# A nanobody against an acyl-CoA thioester hydrolase

Target, an acyl-CoA thioester hydrolase from Actinomycetes: MATDARVADGGPGPALHSTTFRLSYADTDPAGILYYGAWFPWMERMQSEWFWLNDLRQDELKERHGFWTVTAHTACDYLEAVGLFDEIRIELRLGAVGRRSFEMLHRMVRTADDKVVARARIRIVAVSPGIDSVEIPALLRRHLDAWAQGARLTPTNSDQPTEATA

Starting binder, a 121-residue nanobody: QVQLVESGGGLVQPGGSLRLSCAASGFNFEDSIMNWVRQPPGKGLEWVSDIIDEGEPPTYVDSVEGRFTIIRDNDKKMVYLQMTSLKTEDTAVYYCAKDEIRGNFLVPAHEGQGTQVTVSS

Folding the sequences together gives this model.
């Protein structure tokens, strides 16, 4: 298997990135119950933040590096009902890393009782013009390897841009 | 031209097993993400599983995880779905599908003609 990055699956390490927010009318149906698609915009924001903090601006990858990423299949398990004004912590961790793809794992935790109320797996695939999947380029793999070793989302964990050209 | 030909479907009792096959041609198979999707009677398409490459962990819809195994063979340009512990709710037409990039997503876009799986007593 190309990935032992299931470290995120078996490792007890902290979430690489988390954000806490309160559910609002934007997240619920008229009865005050979570609209089942409400997690996806939050997960996308966390994914984008990881790329941003690693100096991997998604809008620049194609032009600067000849690759970008696309989202393959996503899965979201809805484990507990949540409602309007519940406070939720969304945690992002690295999942499996393959030759051409990697997973971002999300847990949504209700802070009032510390219960996991949802979890998601998002499979991200490296691509290049005209090619549906490519091997993860060395630049991206370096950041994923750092993440697998416990790197946190801070500017001090970013690699120097001058060495990250493709 | 993308060509996907599914086979291996049939009638089986609950708890039984089947292996579906998909022969692929007309595209760069090893660079493509392959899927199984199914259509239960009277329902829309449901994604079942994907496999990005040999050696990468596949993904599955929760209802089949632990019971179904997707396998790809890049040399033979084949995708398989090994199904075990079949249940009546697994009754469907099963399609092999190739992904395409649409916007920021990869989505199953090309299907074969499908193969019928019927699980009944």
């Amino acid at each position: 298997m190309a990935t032992d990055a299931r470290v995120a699956d078996g490792g007890p390490g902290p979430a690489l990135h988390s954000t806490t927010f309160r559910l609002s009318y934007a997240d619920t149906d008229p009865a005050g119950i979570l609209y089942y698609g409400a997690w996806f915009p939050w997960m996308e924001r966390m994914q984008s933040e990881w790329f941003w903090l690693n100096d991997l601006r998604q809008d620049e990858l194609k032009e600067r590096h000849g690759f970008w990423t696309v989202t393959a299949h996503t899965a979201c398990d809805y484990l507990e009902a949540v409602g309007l004004f519940d406070e939720i912590r969304i945690e992002l961790r690295l999942g499996a890393v393959g030759r051409r793809s990697f997973e971002m794992l999300h847990r949504m935790v209700r802070t009032a009782d510390d219960k996991v109320v949802a979890r998601a797996r998002i499979r991200i695939v490296a691509v290049s013009p005209g090619i549906d999947s490519v091997e993860i380029p060395a630049l991206l793999r370096r950041h994923l390897d750092a993440w697998a070793q416990g790197a946190r989302l801070t500017p001090t964990n970013s690699d120097q841009p001058t060495e990250a050209t493709a | 031209q993308v060509q996907l030909v599914e086979s291996g479907g049939g009638l089986v009792q609950p708890g039984g097993s089947l292996r579906l096959s998909c022969a692929a041609s007309g595209f760069n198979f090893e660079d493509s993400i392959m899927n199984w999707v199914r259509q239960p009677p009277g329902k829309g398409l449901e994604w079942v599983s994907d496999i990005i490459d040999e050696g990468e962990p596949p993904t599955y819809v929760d209802s089949v995880e632990g019971r179904f195994t997707i396998i790809r063979d890049n040399d033979k340009k084949m995708v398989y779905l090994q199904m075990t512990s079949l249940k009546t709710e697994d009754t469907a037409v099963y399609y092999c599908a190739k992904d395409e990039i649409r916007g920021n997503f990869l989505v199953p876009a090309h299907e074969g003609q499908g193969t019928q799986v019927t699980v009944s007593s």

The target site combines a strand surface, including V70, T71, A72, H73, R123, V125 and V127, with two loops. One carries the positive R99 and R100, the other I131, D132 and S133. Numbering is sequential along each chain and follows no antibody scheme.

All structures and outcomes here are computed predictions, unverified by measurement. Every substitution is in the binder, and each variant is compared with its parent, the best design so far.

## The strand surface and the D132 loop

Q: Binder S32 grazes target D132, and binder P58 grazes target R123. With S32->Y and P58->Y, would the binder hold on more firmly?

A: No, far less firmly, the model predicts, and it finds no reliable bound arrangement. Two large rings may crowd the interface, or losing proline may relax a useful bend, but neither substitution is tested alone.

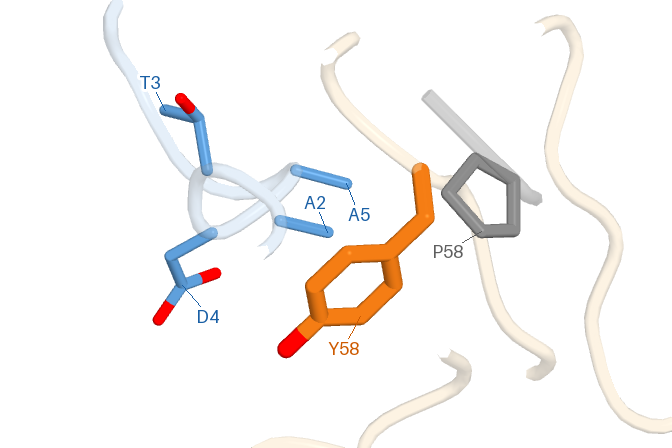
P58->Y with target A2, T3, D4 and A5; close-ups show the old side chain gray, the new one orange and target residues blue. Only one of the repeated predictions is pictured each time, with dashes for its possible hydrogen bonds; the text goes by what most predictions agree on, which may be fewer bonds.

Q: Binder I33 rests against target V125, while binder T59 only brushes target E103 and R123. Which way does affinity move with I33->L and T59->I?

A: Predicted affinity moves upward, and both substitutions carry forward. Binder I59 settles against target H73 and R123, while binder L33 just reaches target A72. Binder I52 shifts from target R123 to V125 and S133. Better nonpolar packing at position 59 plausibly contributes.

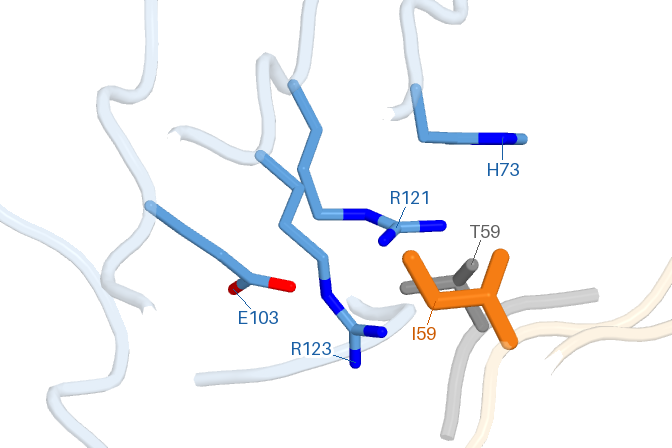
T59->I with target H73, E103, R121 and R123.

Q: Binder G103 makes faint contact with target V70. Would G103->Y tighten or loosen the grip?

A: It greatly loosens the predicted grip, leaving no dependable placement on the target. Glycine allows backbone shapes that other residues resist, so tyrosine may distort this loop or simply lack room.

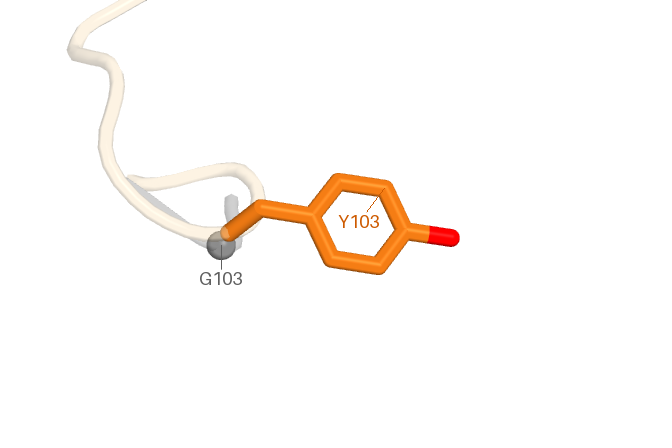
G103->Y, with no target residue close enough to draw.

Q: Binder D99 lies at the fringe of target D132. Claim: the D99->G variant and its parent bind about equally. True or false?

A: False; the variant is predicted to bind better and becomes the parent. Binder G99 still only skims target D132, and binder L106 loses its packing with target V70, so contacts do not explain the gain. Removing a negative charge near another probably eases repulsion.

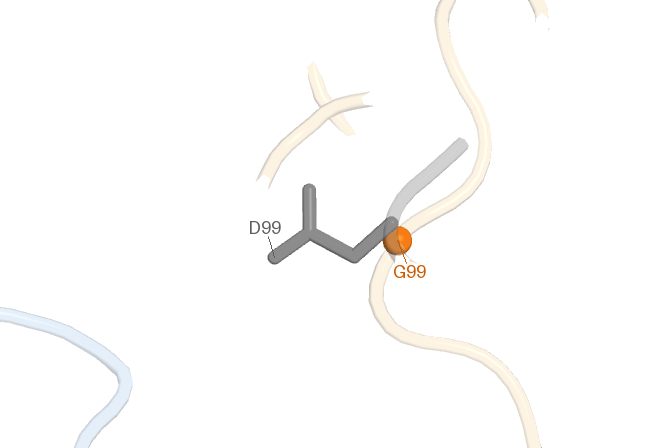
D99->G, with no target residue near enough to show.

Q: Binder N104 and L106 both form backbone hydrogen bonds with target T71, and L106 also lies against target A72 and V125. Would N104->F with L106->G give a firmer hold?

A: No, the computed hold is far weaker, and the model cannot place the variant with confidence. Glycine removes a hydrophobic side chain and may unsettle the backbone pairing, though phenylalanine could share the blame.

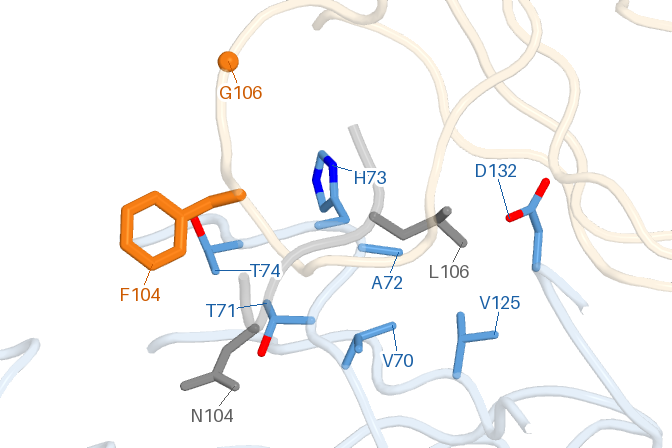
N104->F and L106->G laid onto the parent's pose, with target residues including V70, T71, A72 and V125.

Q: Binder S32 lightly contacts target D132 and S133. In which direction does S32->N move affinity?

A: Downward, by prediction, even though binder N32 now presses against target D132 and hydrogen-bonds to it. The new bond may not repay the cost of displacing water and fitting a larger side chain. A preference for small size would also fit the earlier tyrosine variant.

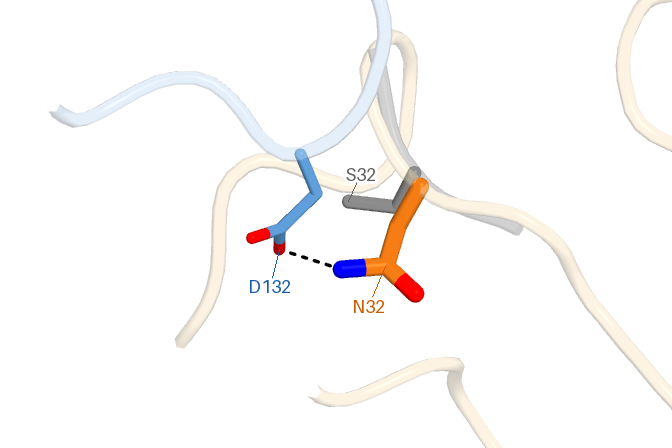
S32->N with target D132.

Q: Binder G99 hardly meets target D132, and binder N104 pairs its backbone with target T71. Would G99->E with N104->T tighten or loosen the grip?

A: The modelled grip loosens sharply. Binder T104 keeps the backbone bond, binder L106 regains target V70, and binder I52 trades target S133 for R123. Binder E99 returns an acid to the edge of target D132, which suggests renewed repulsion, although threonine's part is not isolated.

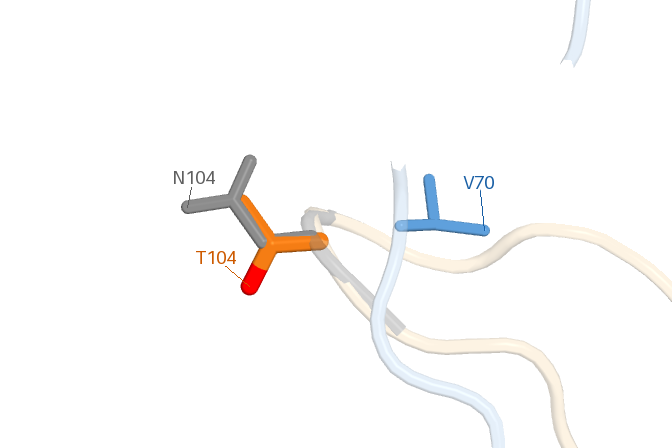
N104->T with target V70.

Q: Binder I59 leans on target H73 and R123. Claim: the I59->T variant binds about as well as its parent. True or false?

A: False; it is predicted to bind worse. Threonine reaches the same two residues, but a salt bridge between binder D50 and target R123 disappears. This single reversal shows that isoleucine contributes, perhaps by covering more surface and steadying the arginine.

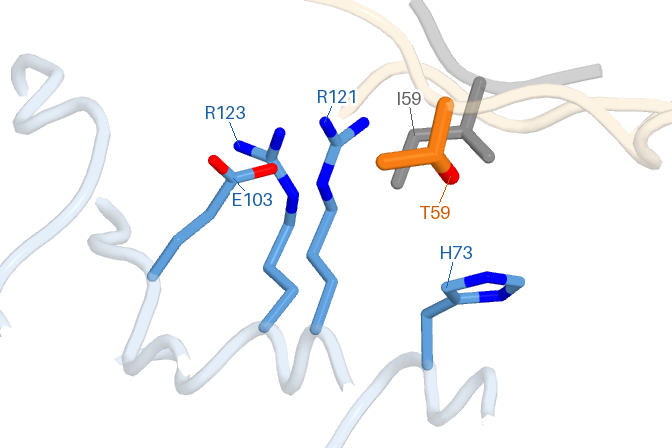
I59->T with target H73, E103, R121 and R123.

Q: Binder K98 forms a salt bridge with target D132, which binder G99 only grazes. With K98->P and G99->K, would the binder hold on more firmly?

A: No, it is expected to hold far less firmly, and no convincing complex emerges. Moving lysine one place along apparently cannot make up for the original charge pair. Adding proline and removing glycine may also reshape the loop.

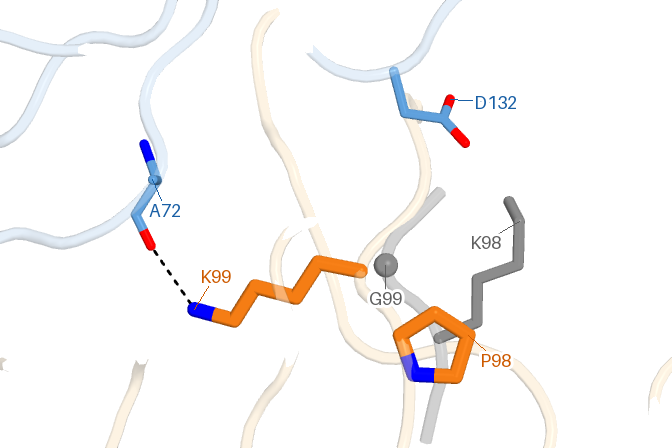
K98->P and G99->K with target A72 and D132.

## The arginine loop and the surrounding surface

Q: Binder I52 nestles among target R100, V125 and S133, and binder F105 covers target T71. Where does affinity go with I52->Y and F105->N?

A: Predicted affinity falls steeply. Binder Y52 keeps those neighbours and adds target R123, which also gains a salt bridge to binder E56. Binder N105, however, scarcely reaches target V70 and T71. Lost aromatic packing may outweigh the additions, or tyrosine may fit poorly.

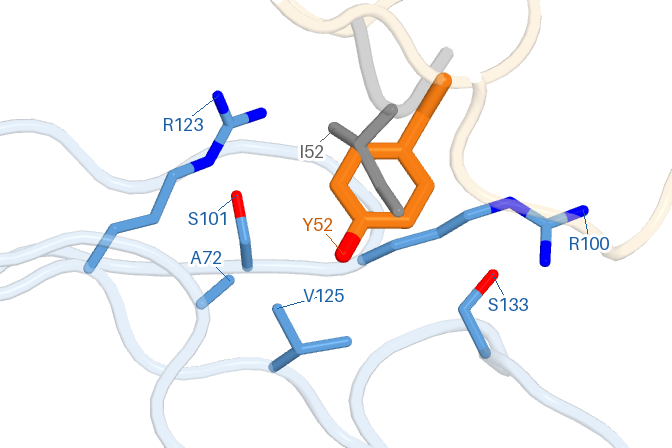
I52->Y with target A72, R100, S101, R123, V125 and S133.

Q: Binder E56 hydrogen-bonds to the backbone of target R99, R100 and S101 and to the S101 side chain. Binder L106 pairs with target T71 and contacts target A72 and V125. Would E56->W with L106->K tighten or loosen the grip?

A: They loosen it greatly in the model, which yields no trustworthy binding geometry. Either could be responsible: tryptophan cannot accept hydrogen bonds as a carboxylate does, and lysine brings charge to a nonpolar patch.

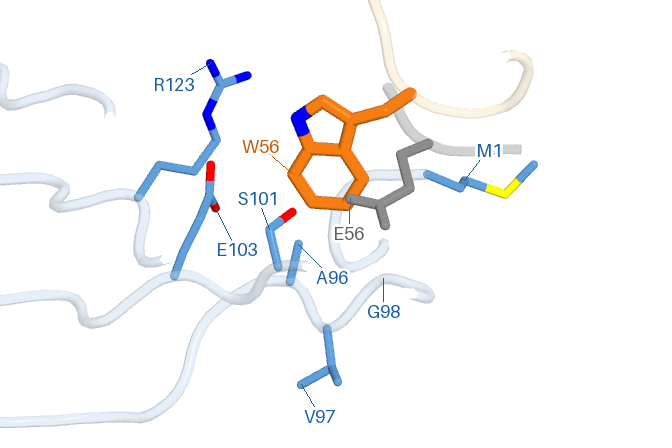
E56->W with target residues including G98, S101, E103 and R123.

Q: Binder E30 brushes target R100, while binder E56 bonds to the target loop from R99 to S101. Claim: E30->R with E56->D leaves binding about the same. True or false?

A: False; predicted binding improves, and both substitutions join the parent. Binder D56 keeps the hydrogen bonds and adds packing with target R99, whose backbone now bonds to that of binder G55. Binder I52 moves from target S133 to R123, and binder L106 regains target V70. The shorter acid may draw the loops together. Binder R30 remains peripheral, but its share cannot be separated out.

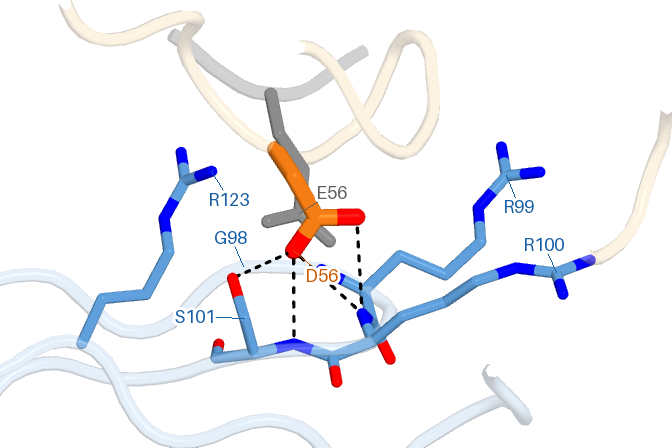
E56->D with target G98, R99, R100, S101 and R123.

Q: Binder I101 sits against target V127, and binder N104 bonds to the backbone of target T71. Would I101->Y with N104->F make the hold firmer?

A: No, the predicted hold is much weaker. Binder Y101 retains target V127, adds V70 and hydrogen-bonds to the backbone of target I131 and D132. Binder F104 keeps its backbone bond, but binder L106 loses target A72. The contacts do not readily explain so large a drop; two bulky rings may strain the loop.

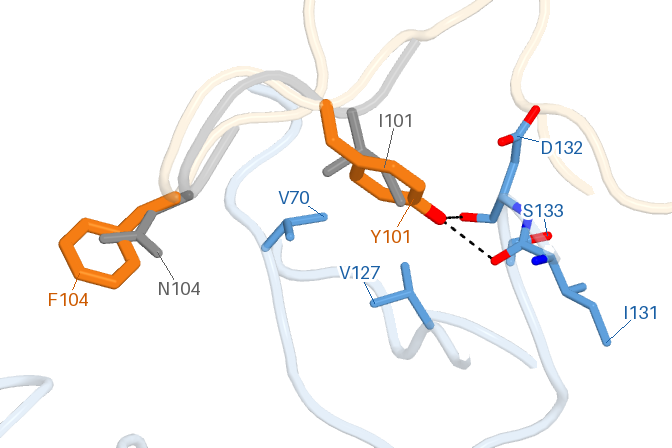
I101->Y and N104->F with target V70, V127, I131, D132 and S133.

## Around target H73, R100 and R123

Q: Binder D31 forms a salt bridge with target R100 and contacts target I131 and S133. Binder I59 spans target H73 and R123. Which way do D31->I and I59->V move affinity?

A: Computed affinity moves downward. Binder I31 keeps its contacts with target I131 and S133 but loses the salt bridge, and binder V59 packs only against target H73. Binder I52 leaves target R123 for V125 and S133, and binder I101 gains target D132. Weaker engagement of the two arginines is a likely cause.

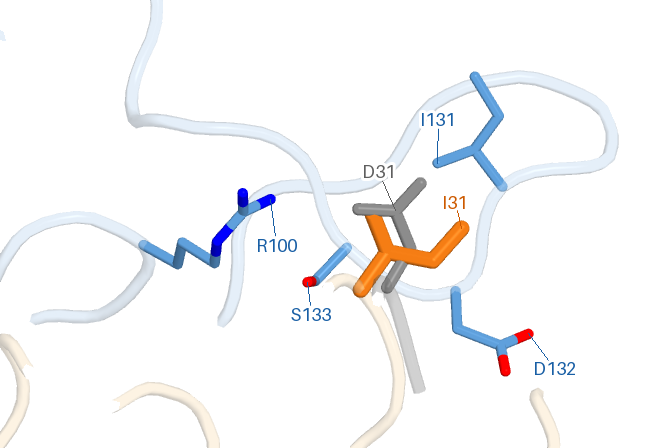
D31->I with target R100, I131, D132 and S133.

Q: In the parent carrying R30 and D56, binder I59 still meets target H73 and R123. Would I59->T tighten or loosen the grip here?

A: It loosens the predicted grip again. Binder T59 retains packing only with target H73. Target R123 loses its salt bridge to binder D50 and its hydrogen bond to binder P57, which now merely rests against it. This supports the idea that isoleucine helps position the arginine.

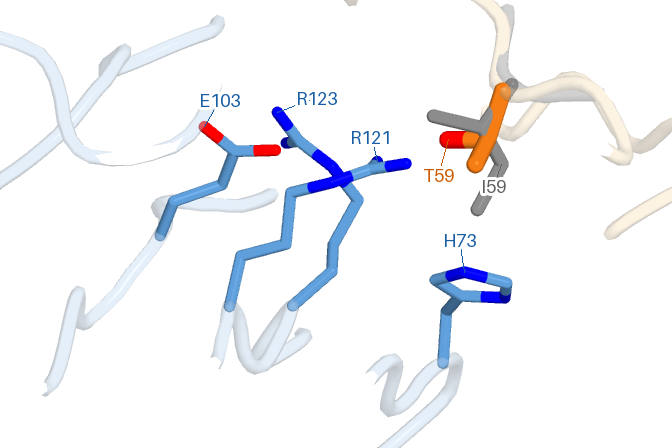
I59->T beside target H73, E103, R121 and R123.

Q: The backbone of binder P57 hydrogen-bonds to target R123, and binder I59 lies against target H73 and R123. Claim: a variant with P57->F and I59->T binds about as well as the parent. True or false?

A: False; it is expected to bind worse. Binder F57 keeps the bond and spreads over target A96 to G98, S101 to E103, and R123. Binder D56 gains a salt bridge to target R123 but loses packing with target R99 and R100, while binder T59 only grazes target R123. Threonine alone is already unfavorable, so phenylalanine's own effect is unclear.

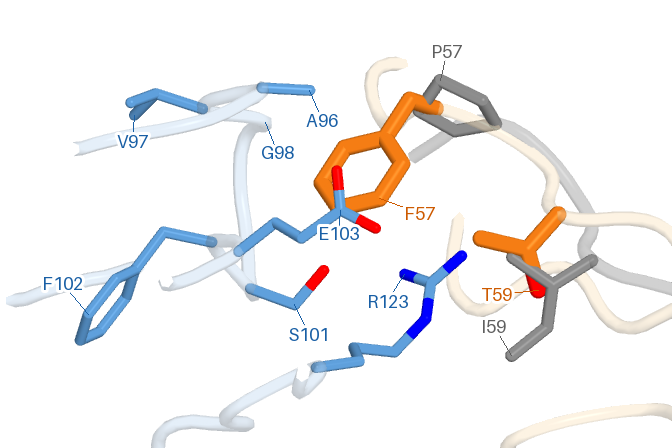
P57->F and I59->T with target A96 to G98, S101 to E103, and R123.

## The whole interface

The best design carries E30->R, I33->L, E56->D, T59->I and D99->G. It is predicted to bind far better than the start, with moderate confidence in the modelled interface.

Its sequence: QVQLVESGGGLVQPGGSLRLSCAASGFNFRDSLMNWVRQPPGKGLEWVSDIIDEGDPPIYVDSVEGRFTIIRDNDKKMVYLQMTSLKTEDTAVYYCAKGEIRGNFLVPAHEGQGTQVTVSS

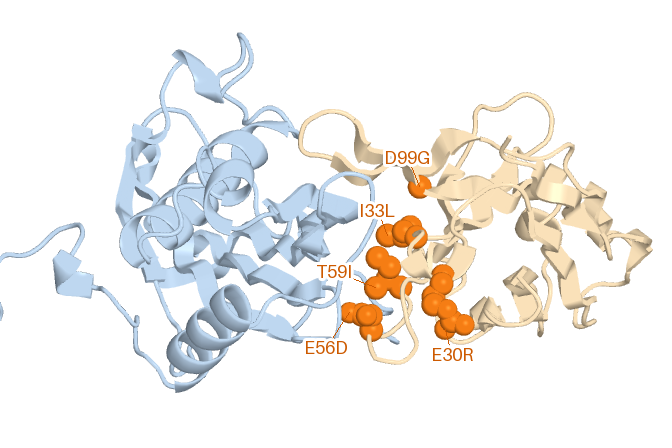
The final complex, with the target pale blue, the binder pale orange and side chains that differ from the start as orange spheres.

The predictions favor acids facing this target's arginines: binder D31 at target R100, D53 at target R99 and R100, and D50 at target R123. Aspartate at binder position 56, tested together with R30, suits the backbone of the arginine loop. Near target D132, they favor keeping binder K98 and placing glycine instead of an acid at binder position 99.

Nonpolar side chains carry much of the remaining interface. Isoleucine at binder position 59 has the clearest support, repeatedly outranking threonine against target H73 and R123. Binder I101, F105 and L106 cover the strands, while the backbones of binder N104 and L106 pair with target T71, though these four positions are only changed in double substitutions.

The predictions argue against enlarging binder S32 or G103, stripping hydrophobic side chains from the strand contacts, or giving up salt bridges. Every variant that introduces an aromatic ring has weaker predicted binding, even when the ring makes new contacts.